The target is an OsmC family protein from Liquorilactobacillus.

Target sequence: MAYEVRSILKQVGYQVRSQTGEYTVLADEPVRAGGTAAAPNPVQYLLVALNSCLAITAESIAKNHPEIKLEKFEIVTTGKVKRFADKTSKIAAINVHFNLHTVLAPKEVKTFINSVIKYCTIHSSLDPDIQFNFEIEYL

Starting binder: RIRIFWSLNPRSNASPRQNVINAIKIYEDDEEYREWAESGELARLKARAEAGDDVDEINAEFMEGLRERQ

Co-folded model of the target and the binder:
Amino acid sequence: MAYEVRSILKQVGYQVRSQTGEYTVLADEPVRAGGTAAAPNPVQYLLVALNSCLAITAESIAKNHPEIKLEKFEIVTTGKVKRFADKTSKIAAINVHFNLHTVLAPKEVKTFINSVIKYCTIHSSLDPDIQFNFEIEYL
Amino acid sequence: RIRIFWSLNPRSNASPRQNVINAIKIYEDDEEYREWAESGELARLKARAEAGDDVDEINAEFMEGLRERQ
């Protein structure tokens, strides 16, 4: 399956309007960076895409494994941007906290989350040099 | 309630212990986290990891510290 996104620079701060399928989103930067603070910035959207992919993958796996009984599934993710002397930058670290409720035993929760990460398209597509760190809180 | 702390980078051969150490090092050297590094907390967490202390507890403290600084 192929996806298309069309983006237009709005000439208002760093506002970018994007269309994909029937959906429209806005991106910007904070005022201190010269934007208008009207919308999330690109790094925030990357983290949104990552969290969304992890959560959807978790639901997809849980639907095929009724014993999981996934009830609460919450993800908090931070990303650290590193800036270099040549003024380039990249995300150097992503820290992911899972908070979930399930009837699974602790070892089974670890197996479940390993599968979620393994089948997450966005995680698999990100730069292998990013320092990922995962934490699971099980209730 | 049961808390399971899992420190792994599935994209590398690093052990969970080494992974937490690597994660801490990124913040130790970052100017935006200079106060955290100068407080000694990051060095203390790293030393505990190197000494063989419970990696899951160390990662939980590190992650909490990071969330508090967002």

Every structure and binding effect described here was computed rather than measured.

## Variant 1: p.Trp6Tyr + p.Ser7Met

These mutations in the binder's first strand were predicted to strengthen binding greatly. Trp6 had rested on target Ile136, whereas Tyr6 packed against Glu135 and hydrogen-bonded to it. Ser7 had only grazed target Phe134. Met7 made a backbone hydrogen bond with that residue and reached across it to the helix bearing Lys110, Ile113 and Asn114. A long, nonpolar side chain plausibly suited this space between strand and helix, though the mutations' shares could not be separated. This variant became the current lead.

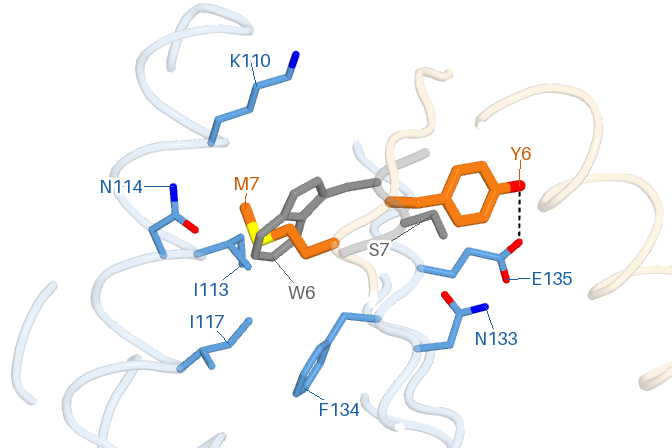
Binder p.Trp6Tyr + p.Ser7Met near target Lys110, Ile113, Asn114, Phe134 and Glu135, with old side chains gray, new ones orange and target residues blue. Each close-up shows one of several predicted models, with close polar atoms joined by dashes; the text follows the consensus of the predictions, so the two can differ.

## Variant 2: p.Ile4Leu + p.Tyr6Phe

The predicted effect of this pair was strongly negative. In the current lead's first strand, Ile4 lay against target Glu137 and Tyr6 hydrogen-bonded to Glu135. Phenylalanine lacks the hydroxyl for that bond, and leucine favors strands less than isoleucine does. Either could have mattered, but no reliable binding pose emerged to show the new contacts.

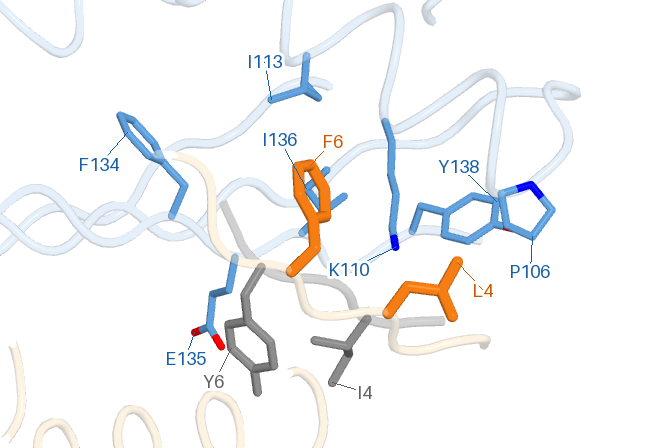
Binder p.Ile4Leu + p.Tyr6Phe with target Glu135, Ile136 and Tyr138.

## Variant 3: p.Met7Asn

Asparagine at binder position 7 came out far behind in the prediction. Methionine's packing on target Lys110, Ile113 and Asn114 disappeared, along with the backbone bond to Phe134, which Asn7 merely brushed. Binder Phe5 also lost hold of target Val109 and Ile113. A short, polar side chain was probably a poor filler for this largely nonpolar space, so Met7 stayed.

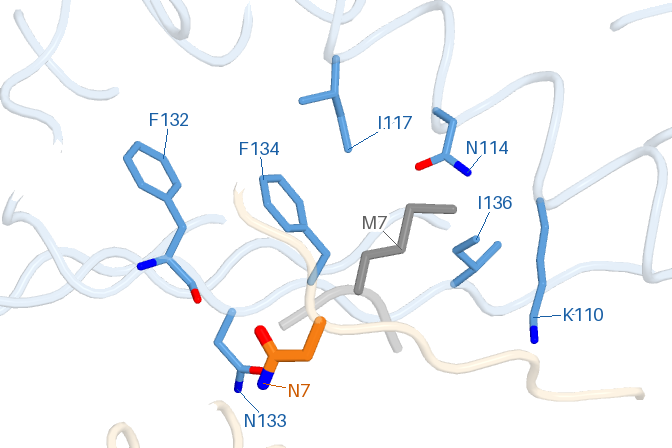
Binder p.Met7Asn with target Lys110, Asn114 and Phe134.

## Variant 4: p.Asn9Val

This mutation was predicted to destabilize the complex severely. Asn9, in the loop after the binder's first strand, had hydrogen-bonded to target Gln131 and to the backbone of Phe132, through both side chain and main chain. The variant could not be placed with confidence. Valine has no amide, so the lost side-chain bonds were a likely cause.

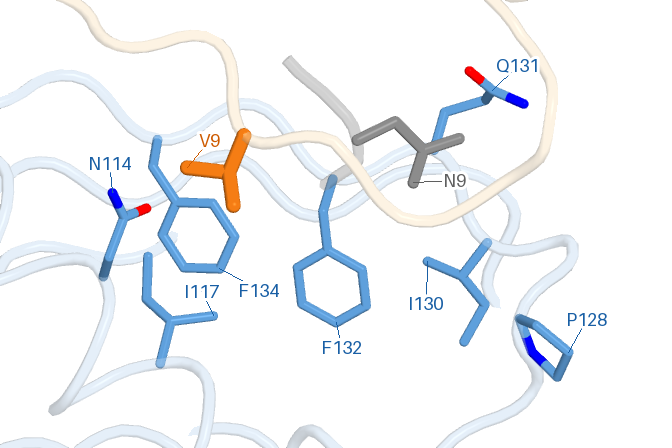
Binder p.Asn9Val laid onto the earlier design's pose, near target Gln131 and Phe132.

## Variant 5: p.Tyr6Phe + p.Leu8Asp

Together, these first-strand mutations were predicted to weaken binding sharply. Tyr6 had hydrogen-bonded to target Glu135, and Leu8 had packed on Asn133. Besides removing the hydroxyl, the variant introduced a charged residue that forms strands poorly. Without a trustworthy pose, both remained possible explanations.

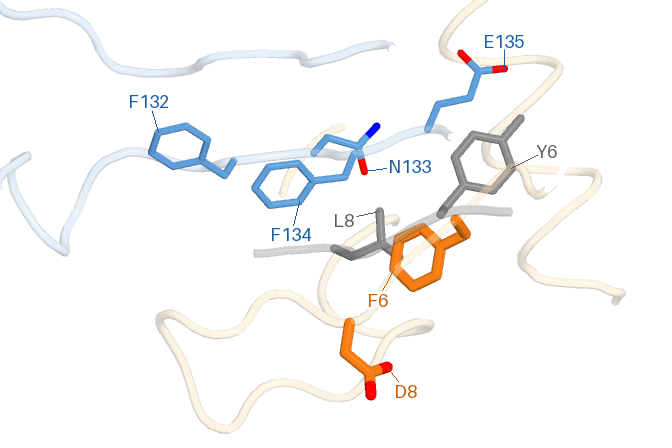
Binder p.Tyr6Phe + p.Leu8Asp with target Asn133, Phe134 and Glu135.

## Variant 6: p.Pro10Met

Replacing the binder's loop proline had a large negative predicted effect. Pro10 had sat against target Phe134, and the methionine version gave no dependable pose. Proline restricts the backbone, so it may have held its neighbors Asn9 and Arg11 in position. The current lead was unchanged.

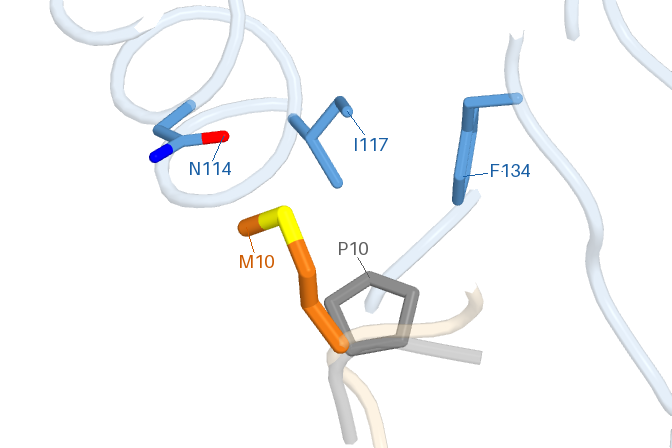
Binder p.Pro10Met with target Asn114, Ile117 and Phe134.

## Variant 7: p.Ile26Tyr + p.Met63Phe

These mutations, in the binder's first and fourth helices, came out ahead in the prediction. Ile26 had packed on target Ala92, Ala93 and Gln131. Tyr26 gave up Ala93 but added a hydrogen bond to the Ala92 backbone. Phe63 kept methionine's contacts with target Asn133 and Glu135 while trading Asn95 for Phe134.

Elsewhere, binder Tyr27 moved from target Lys80 to Gln131 and Asn133, and Leu66 gained contact with Asn133. Tyr6 lost its hydrogen bond to Glu135, and Met7 its packing on Phe134. The new rings may have seated the helices better on the target's sheet, but neither was tested alone. Both were carried forward.

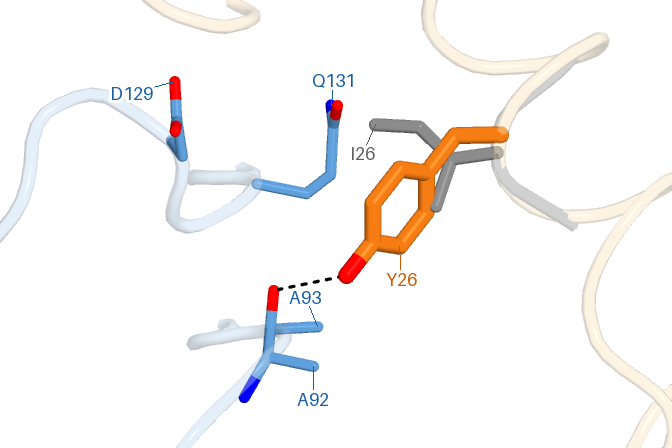
Binder p.Ile26Tyr near target Ala92, Ala93 and Gln131, with the old binder laid onto the new pose.

## Variant 8: p.Phe62Ala + p.Gln70Val

The prediction put this pair far behind the current lead. Phe62, in the binder's fourth helix, had only skimmed target Asn133, and the terminal Gln70 had just reached Thr78 and Asn95. Such faint contacts did not explain why the variant lacked a credible pose. Removing the Phe62 ring may have disturbed the binder's own packing.

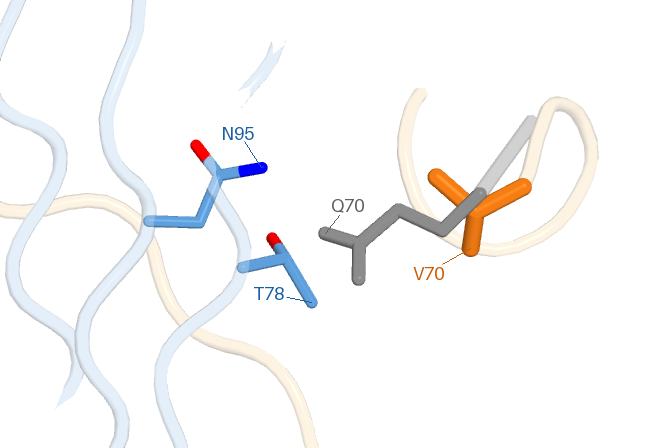
Binder p.Gln70Val laid onto the earlier design's pose, near target Thr78 and Asn95.

## Variant 9: p.Phe5Tyr + p.Arg11Gly

This combination was predicted to weaken binding substantially. Tyr5, in the binder's first strand, kept phenylalanine's contacts with target Lys110, Ile136 and Tyr138 but lost Val109 and Ile113, perhaps because a hydroxyl suited those nonpolar residues poorly. In the loop, Arg11 had hydrogen-bonded to the backbones of target His123, Leu126 and Asp127, a natural role for a guanidinium group. Gly11 made no lasting contact. Either loss could have driven the result.

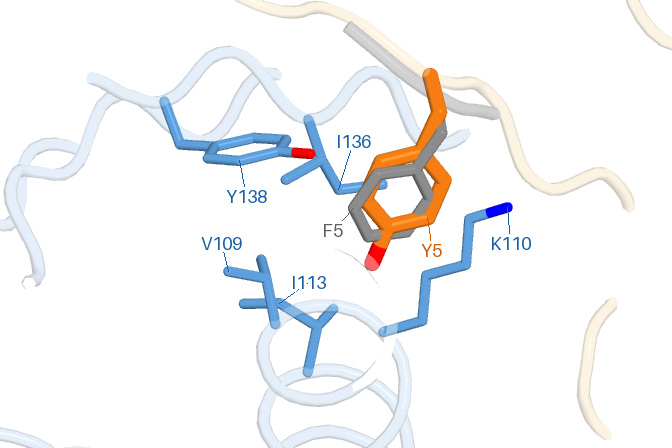
Binder p.Phe5Tyr with target Val109, Lys110, Ile113, Ile136 and Tyr138.

## Variant 10: p.Asn9Ile + p.Arg11Val

For these loop mutations, the predicted effect was heavily negative. Neither new side chain could donate hydrogen bonds, as Asn9 had to target Gln131 and Phe132, or Arg11 to the backbone around His123, Leu126 and Asp127. No convincing pose was found. The result agreed with variants 4 and 9, suggesting that this loop depended on polar side chains.

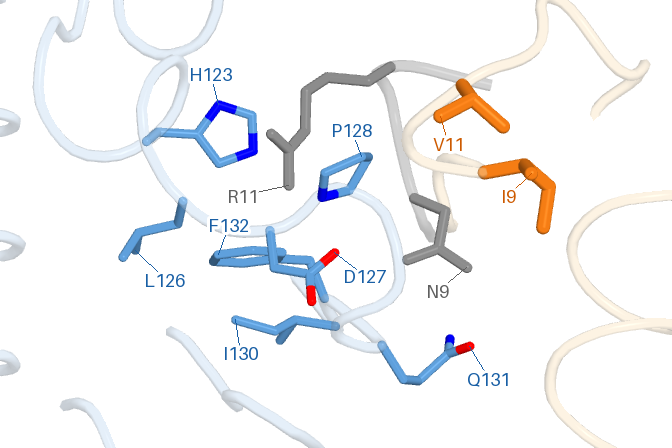
Binder p.Asn9Ile + p.Arg11Val laid onto the earlier design's pose, near target His123, Leu126, Asp127, Gln131 and Phe132.

## Variant 11: p.Leu8Ile

Isoleucine at binder position 8 was predicted to stabilize the complex. The contacts did not account for this: Leu8 had packed on target Asn133, while Ile8 only lightly touched Gln131, Phe132 and Asn133, and binder Asn9 stopped packing on Gln131. Isoleucine's branching near the backbone favors an extended chain, which may have steadied the strand. This variant became the current lead.

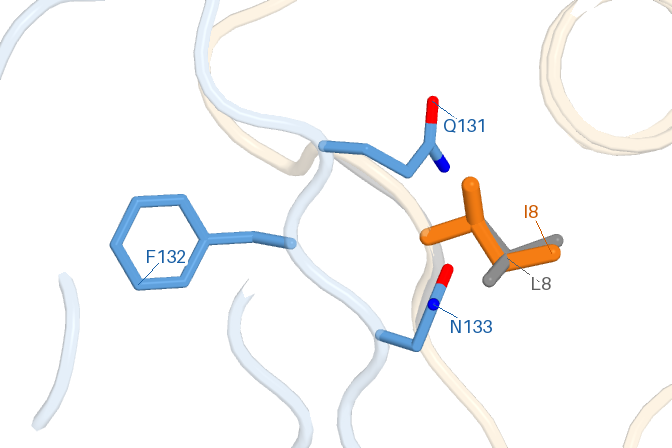
Binder p.Leu8Ile with target Gln131, Phe132 and Asn133.

## Variant 12: p.Tyr6Phe

On its own, this mutation came out behind in the prediction. Both rings packed on target Glu135, and the current lead already lacked a hydrogen bond there, so the contacts offered no clear reason. The hydroxyl may simply have suited the charged surroundings better. The drop was milder than in variants 2 and 5, hinting that their other mutations had contributed, although those were made on an earlier lead.

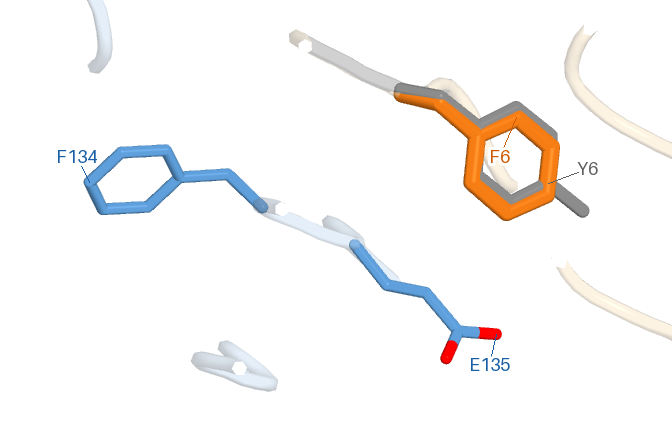
Binder p.Tyr6Phe with target Phe134 and Glu135.

## Variant 13: p.Phe5Ile + p.Tyr6Leu

Swapping both of these strand aromatics for aliphatic residues was predicted to destabilize the complex considerably. Ile5 kept most of phenylalanine's partners and the backbone bond to target Ile136, but no longer reached Ile113. Leu6 still lay on target Glu135. Tyr5 had also lost Ile113 in variant 9, so that contact may have mattered, though neither variant isolated position 5.

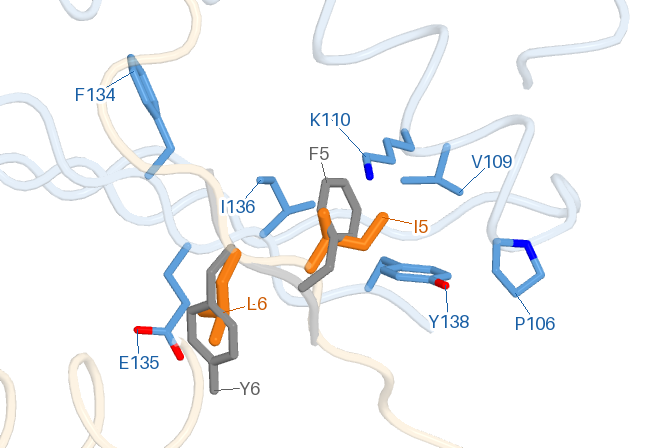
Binder p.Phe5Ile + p.Tyr6Leu with target Val109, Lys110, Glu135, Ile136 and Tyr138.

## Variant 14: p.Ala23Glu + p.Glu32Gln

These mutations had a markedly negative predicted effect. In the binder's first helix, Ala23 had scarcely met target Gln131, whereas Glu23 packed on it and hydrogen-bonded to Asn95. In the following loop, Gln32 replaced glutamate's salt bridge to target Lys80 with a hydrogen bond. Binder Asn9 also lost its bond to Gln131 and its main-chain pairing with Phe132, and Phe5 left Ile113. The bulkier Glu23 may have shifted the binder, or the lost charge pair may have been costly.

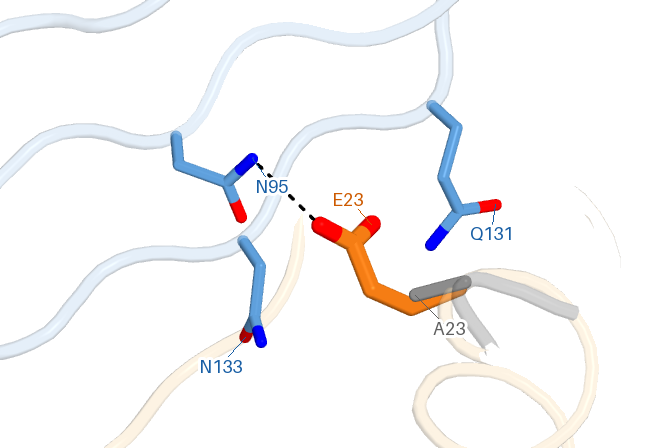
Binder p.Ala23Glu near target Asn95, Gln131 and Asn133, with the old binder laid onto the new pose.

## Variant 15: p.Phe63Trp

Tryptophan in the binder's fourth helix was predicted to weaken binding greatly. Phe63 had lain across target Asn133, Phe134 and Glu135, and the variant's pose was too uncertain to interpret. Since both methionine and phenylalanine had been accommodated here, the larger indole ring was probably too bulky. Phe63 was retained.

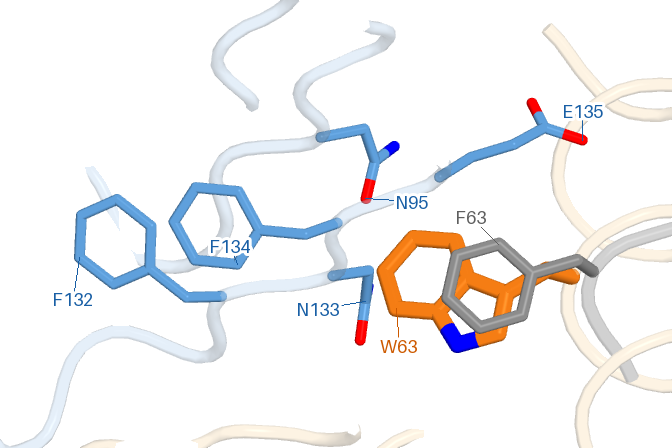
Binder p.Phe63Trp laid onto the earlier design's pose, near target Asn133, Phe134 and Glu135.

## Variant 16: p.Arg3Ala + p.Phe62Leu

This pair finished well behind in the prediction. Ala3, in the binder's first strand, kept arginine's packing and backbone bond with target Tyr138 but lost Pro106. Leu62 gave up phenylalanine's faint touch on target Asn133, and Leu66, in the same helix, lost Asn133 too. As in variant 8, Phe62 may have supported that helix, but the shorter side chain at position 3 could also have been responsible.

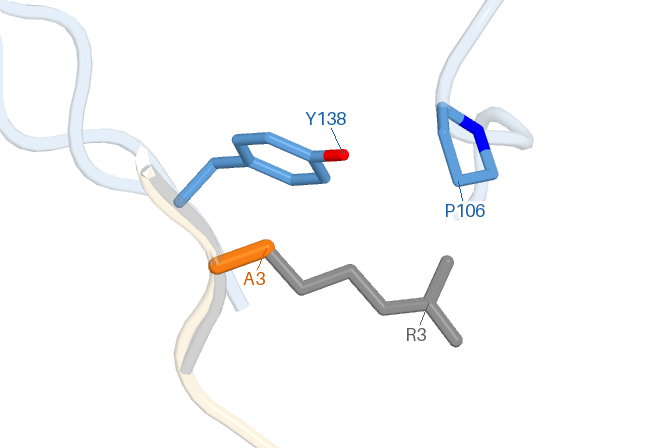
Binder p.Arg3Ala with target Pro106 and Tyr138.

## The final design and what the target favors

The best design overall was variant 11, carrying p.Trp6Tyr + p.Ser7Met + p.Leu8Ile + p.Ile26Tyr + p.Met63Phe. It came out far ahead of the starting binder in the prediction, with a confidently modelled interface.

Final binder: RIRIFYMINPRSNASPRQNVINAIKYYEDDEEYREWAESGELARLKARAEAGDDVDEINAEFFEGLRERQ

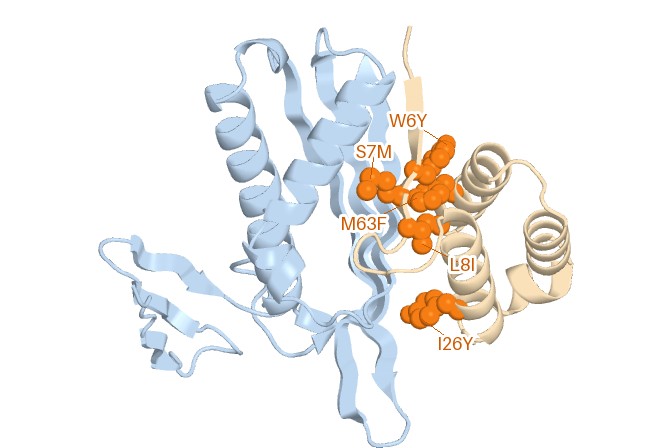
The whole final complex, with the target pale blue, the binder pale orange and side chains that differ from the start as orange spheres.

The predictions favored a binder strand paired with the target's edge strand, through backbone bonds from binder positions 3, 5, 7 and 9 to target Tyr138, Ile136, Phe134 and Phe132. Facing the target's helix, they favored phenylalanine at 5 and a long, nonpolar methionine at 7, together covering Val109, Lys110, Ile113, Asn114 and Ile117. On the strand's other face, tyrosine was preferred to phenylalanine at 6, and isoleucine to leucine at 8.

The binder's loop fared best with an amide at 9, proline at 10 and arginine at 11 to bond with the target backbone around His123 to Asp127. Over the target's sheet, the favored design had Tyr26 reaching Ala92 and Phe63 lying on Asn133 to Glu135, with salt bridges from binder Glu32 to target Lys80 and binder Arg67 to target Glu135.

The clearest things to avoid, by these predictions, were a short polar residue at 7, an aliphatic one at 9, loss of Pro10 and an oversized ring at 63. Changes to binder Arg3, Ile4, Phe5, Arg11, Ala23, Glu32, Phe62 and Gln70, and aspartate at 8, also fared poorly, but were only tested in pairs, so the case against each was less certain.